# Nanobody edits against a putative Treponema fructose-6-phosphate aldolase

The target was a putative fructose-6-phosphate aldolase from Treponema.

Target sequence: MELMLDTANIDEITEGIGWLPVSGITTNPTILKRERPADFFAHLKKIKSVCKNICPLHVQVSSGRCDEMLDDAERIIRELGSDTFVKIPVTQDGLAAIKALSATGRHVTATAVYSTVQGALAMMSGANYIAVYYNRIMNIGSDPDRVIRELSGLTASSNGDCKILGASFKNTGQLVAAFVNGAESCTASCDILKSGANFGSVRDAVDAFNRDWKSMYGDKTIAKL

Starting nanobody, numbered sequentially: QVQLVESGGGLVQAGGSLRLSCAASGRTSSIKAMGWFRQAPGKEREIVGAINWKSGGTYYADSVRGRVTISRDYAQNTVYLQMNSLKPEDTAVYYCAALSRYGLLLVLKASGYDYWGQGTQVTVSS

All structures and effects on binding described here were computed rather than measured.

## CDR2 and CDR3 around target I54 and P56

The first variant was Y59→E/L104→F/V107→K. Binder Y59 had rested against target K52 and V107 against target I54, while L104 had touched target S23 and shared a backbone hydrogen bond with V22. The binder ended up with far worse predicted binding than the start. No reliable pose emerged. Charges in place of packing residues, or the bulkier ring, could have been responsible, and the edits were discarded.

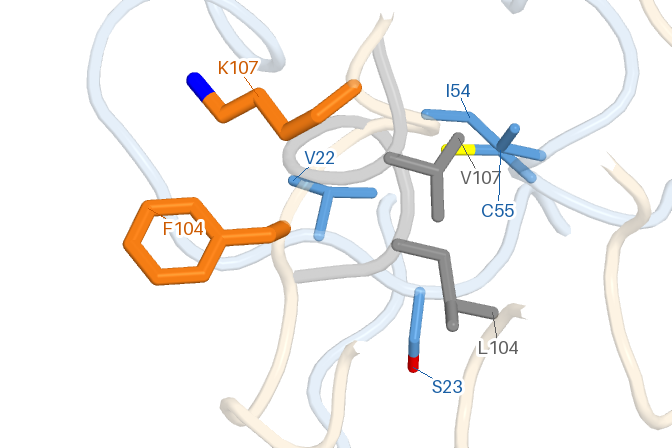
L104→F and V107→K near target V22, S23, I54 and C55, with old side chains gray, new ones orange and target residues blue. Only one of the repeated predictions is pictured each time, with dashes for its possible hydrogen bonds; the text goes by what most predictions agree on, which may be fewer bonds.

The next variant was S55→A/Y102→F/G103→N. Binder S55 had lain against target P56 and D83, Y102 had contacted target M1 and E2, hydrogen-bonding to the M1 backbone, and G103 had grazed target P21 to S23. The model expected binding to rise, and this became the best design so far. A55 kept P56 and a backbone hydrogen bond to target H107, F102 moved onto S23, I54 and C55, and N103 settled against P21. Binder L104 also reached target I17 and C51, although some contacts elsewhere lapsed. Better burial of nonpolar surface may explain the combined gain.

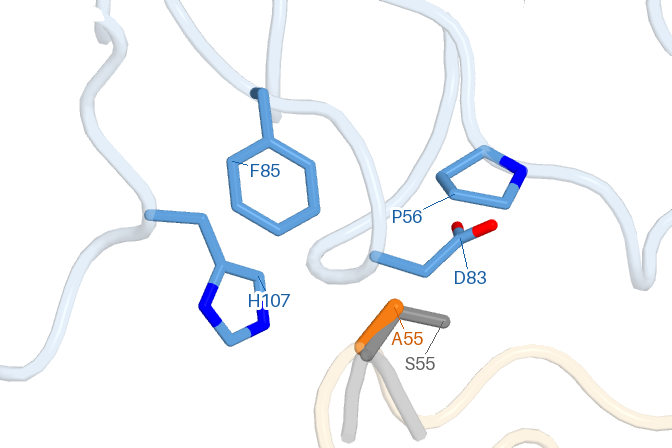
S55→A beside target P56, D83, F85 and H107.

A55→D altered the binder alanine that sat against target P56. This edit sharply lowered predicted affinity and was dropped. The aspartate touched target P56, F85 and D83, so it probably suffered both from repulsion by D83 and from nonpolar surroundings that compensated its charge poorly.

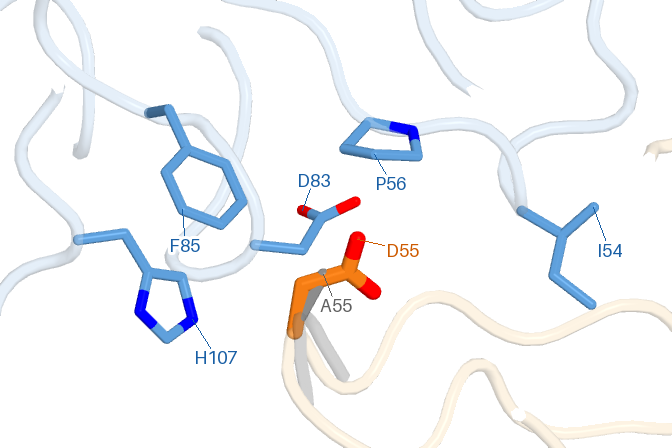
A55→D with target I54, P56, D83, F85 and H107.

F102→Y restored the hydroxyl to the binder ring lying on target S23, I54 and C55. It came out behind the best design so far in predicted binding, so phenylalanine stayed. The tyrosine returned to its hydrogen bond with the target M1 backbone, and binder L104 shifted away from target I17 and C51. The hydroxyl apparently drew the ring out of a more favorable hydrophobic seat.

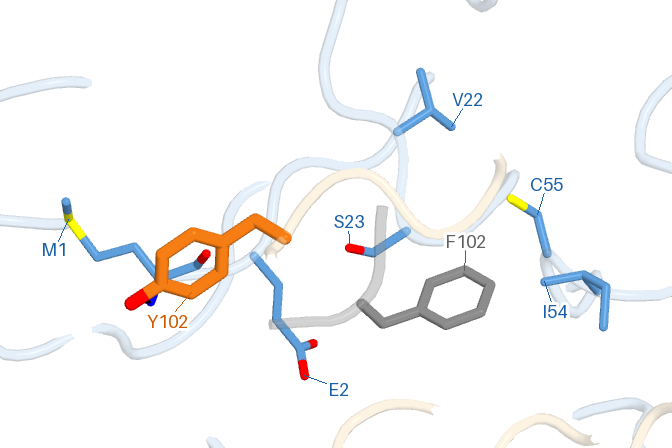
F102→Y among target M1, E2, V22, S23, I54 and C55.

In G57→R/L105→V, the binder glycine had only brushed target N53, I54 and D83, and the leucine had touched target G18. The predicted effect was weaker binding, and the pair was not kept. The nanobody adopted a different pose, with R57 against target G126 and D161, hydrogen-bonding to the G126 backbone, and V105 against target P56 and F85. The arginine may not have fitted the earlier arrangement, although the shorter valine could also have loosened it.

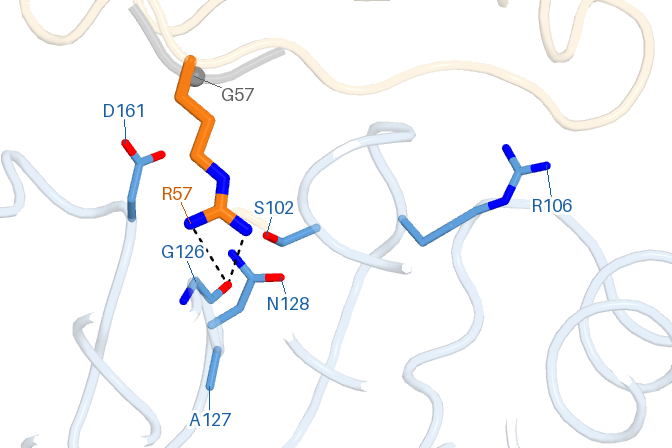
G57→R near target G126, A127, N128 and D161, with the old binder laid onto the new pose.

## The periphery near target M1 and K163

R101→Q replaced a CDR3 arginine that had no persistent contact with the target. The binder was predicted to end up binding better, making this the best design so far. The glutamine merely skimmed target M1, so the contacts did not explain the gain. Removing a positive charge near the target's amino terminus was one possible cause.

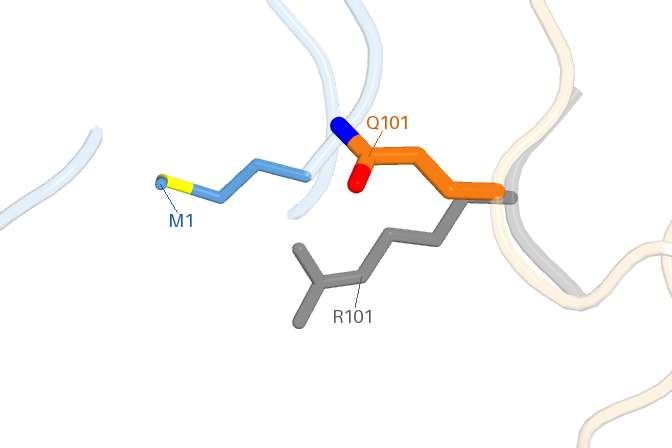
R101→Q beside target M1.

K32→N removed a CDR1 charge that lay close to the like charge of target K163. The model expected binding to hold at about the same level, and the edit was not adopted. The asparagine made only glancing contact with K163, which suggested that the repulsion had cost little.

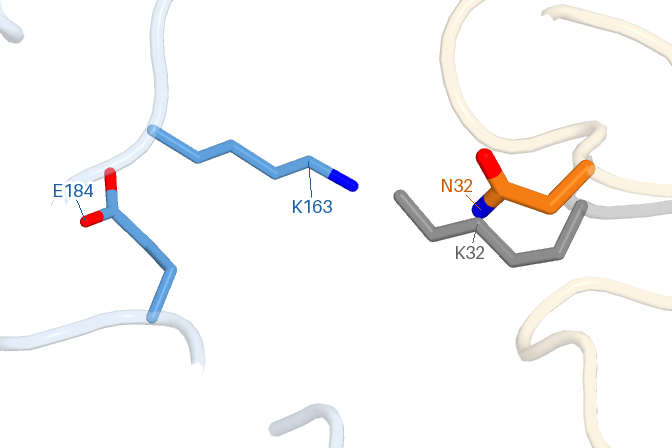
K32→N with target K163 and E184.

## The CDR2 glycines and the hydrophobic stretch of CDR3

G56→S/L104→R changed a binder glycine that grazed target D83 and a leucine nestled among target I17, C51 and C55, its backbone bonded to V22. Together the edits greatly lowered predicted affinity and were rejected. The model found no dependable pose. Burying arginine in so nonpolar a site was a plausible cause, though the serine may have contributed.

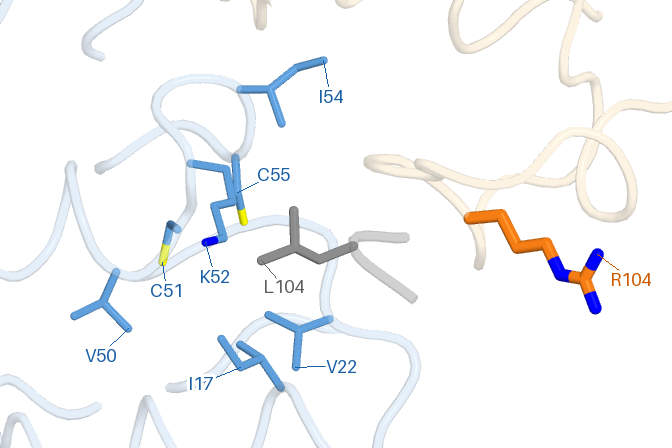
L104→R near target I17, V22, C51, I54 and C55, with the variant laid onto the earlier design's pose.

G57→R/T58→K/L108→D placed charges at lightly engaged binder positions. G57 had been just within reach of target N53, I54 and D83, T58 of target K52 and N53, and L108 of K52. The variant fell far behind the best design so far in the prediction and was set aside. With no convincing pose, the cause remained unclear, although G57→R had now appeared in both this loss and an earlier one.

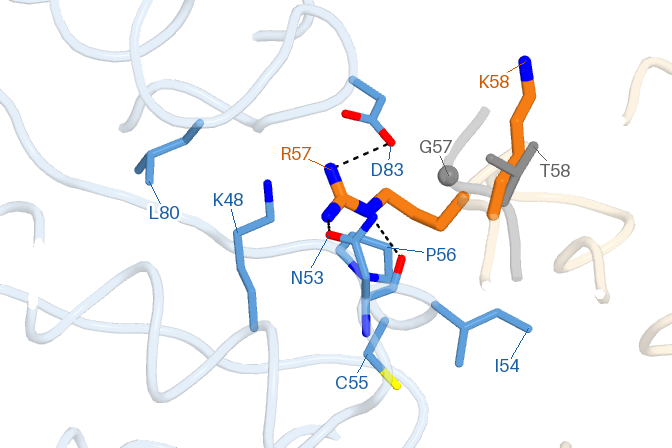
G57→R and T58→K near target K48, N53, I54, P56 and D83.

G56→I/L104→D returned to the binder glycine beside target D83 and the leucine against target I17, C51 and C55. The computed effect was much weaker binding, and neither edit was carried forward. Again no pose could be trusted. Since either charge at position 104 had accompanied a large loss, the site probably needed a nonpolar residue, but both variants had also removed G56.

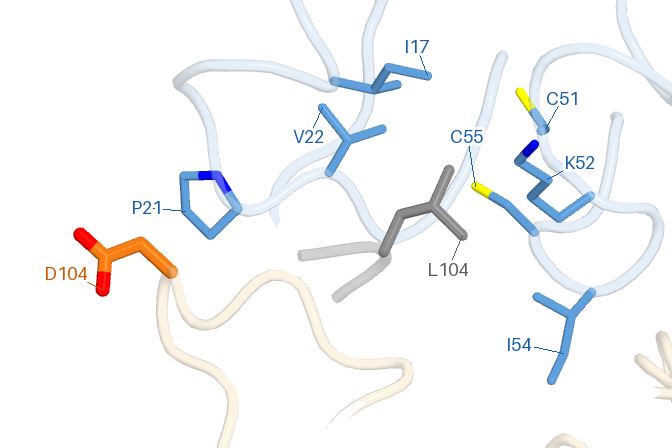
L104→D near target I17, V22, C51, I54 and C55, with the variant laid onto the earlier design's pose.

F102→Y/V107→L changed binder residues that both touched target I54, with F102 also covering target S23 and C55. The binder ended up far worse in modelled binding, and the pair was abandoned. L107 still met I54, while Y102 lay against target V22 and S23 and hydrogen-bonded to the I54 backbone. Binder K32 gained a salt bridge to target E2, but L104 lost its backbone bond to V22. As before, the hydroxyl seemed to displace the ring, and the larger leucine may have added strain.

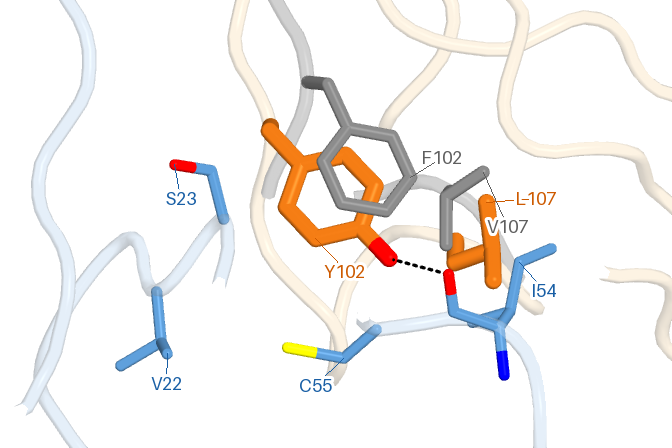
F102→Y and V107→L with target V22, S23, I54 and C55.

## CDR2 from target Y129 to N53

In K54→R/L106→A, the binder lysine had hydrogen-bonded to the backbone of target G160, whereas the leucine had made no lasting target contact. The model expected binding to rise, and the variant became the best design so far. R54 hydrogen-bonded to target Y129 and the backbones of N128 and D161, and lay against Y129 and K163 despite the latter's like charge. A106 stayed clear of the target, while binder L105 gained target I17 and L104 lost C55. Arginine's broad guanidinium group, which can serve several acceptors at once, was the likelier source of the gain, though neither edit was tried alone.

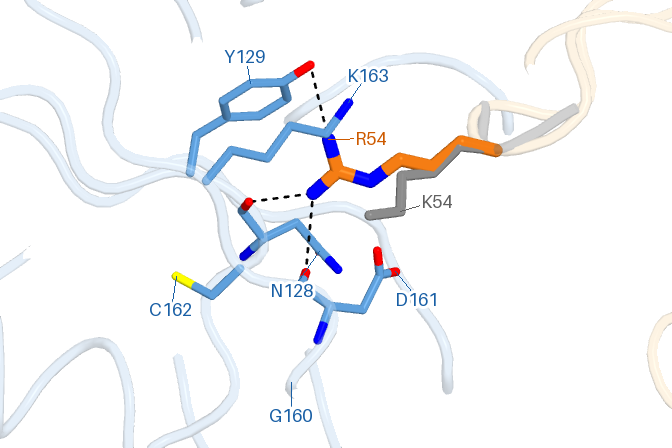
K54→R among target N128, Y129, G160, D161 and K163.

Y59→R replaced the binder ring resting on target K52 and I54. This edit lowered predicted affinity steeply and was not retained. The arginine kept only I54. Binder T58 lost the backbone hydrogen bond it had by then formed with target N53, and F102 slipped off target I54 and C55. A renewed salt bridge from binder K32 to target E2 did not compensate. The ring had probably braced both loops in a way that a flexible, charged side chain could not.

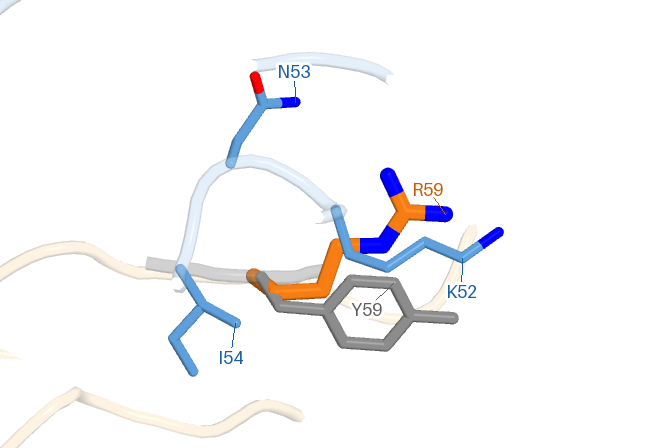
Y59→R with target K52, N53 and I54.

In G56→Q/T58→S/Q101→A, binder G56 had brushed target D83, T58 had paired with the backbone of target N53, and Q101 had skimmed target M1. The variant came out far behind the best design so far in predicted binding and was discarded. Q56 pressed against target D83, F85 and H107, S58 kept the backbone bond, A101 had no stable contact, and binder L105 lost target I17. Position 56 may have required glycine's small size or backbone freedom, although the other edits could have shared the blame.

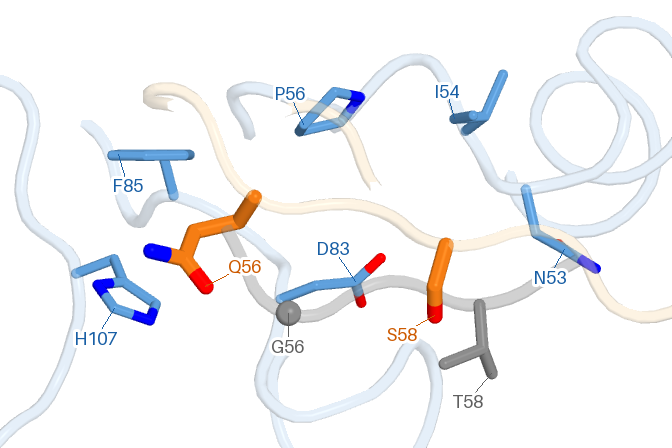
T58→S and G56→Q near target N53, I54, P56, D83, F85 and H107.

## The resulting interface

The best design overall carried K54→R/S55→A/R101→Q/Y102→F/G103→N/L106→A. It had a confidently modelled interface and was predicted to bind far better than the start.

Final sequence: QVQLVESGGGLVQAGGSLRLSCAASGRTSSIKAMGWFRQAPGKEREIVGAINWRAGGTYYADSVRGRVTISRDYAQNTVYLQMNSLKPEDTAVYYCAALSQFNLLAVLKASGYDYWGQGTQVTVSS

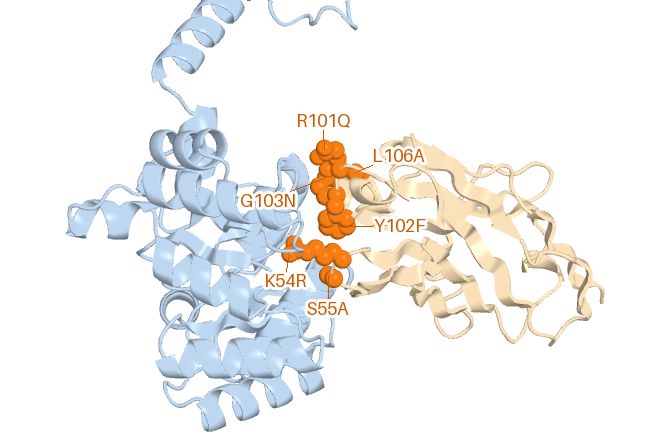
The final complex, with the target pale blue, the binder pale orange and the side chains that differ from the start as orange spheres.

The predictions favored a hydrophobic CDR3, with binder F102, L104, L105 and V107 covering the target surface formed by I17, C51, I54 and C55. In CDR2 they favored arginine at binder position 54 reaching target N128, Y129 and D161, a small uncharged residue at 55 against target P56, and tyrosine at 59 over target K52 and I54. Hydrogen bonds to the target backbone at V22, N53 and I54 tied the loops down. At the periphery, glutamine was preferred to arginine at binder position 101, while lysine and asparagine served about equally at 32.

The clearest things to avoid in the binder, each shown by a single edit, were aspartate at 55, arginine at 59 and tyrosine at 102. The predictions also argued for keeping binder G56, G57 and L104, though that evidence came only from combined edits.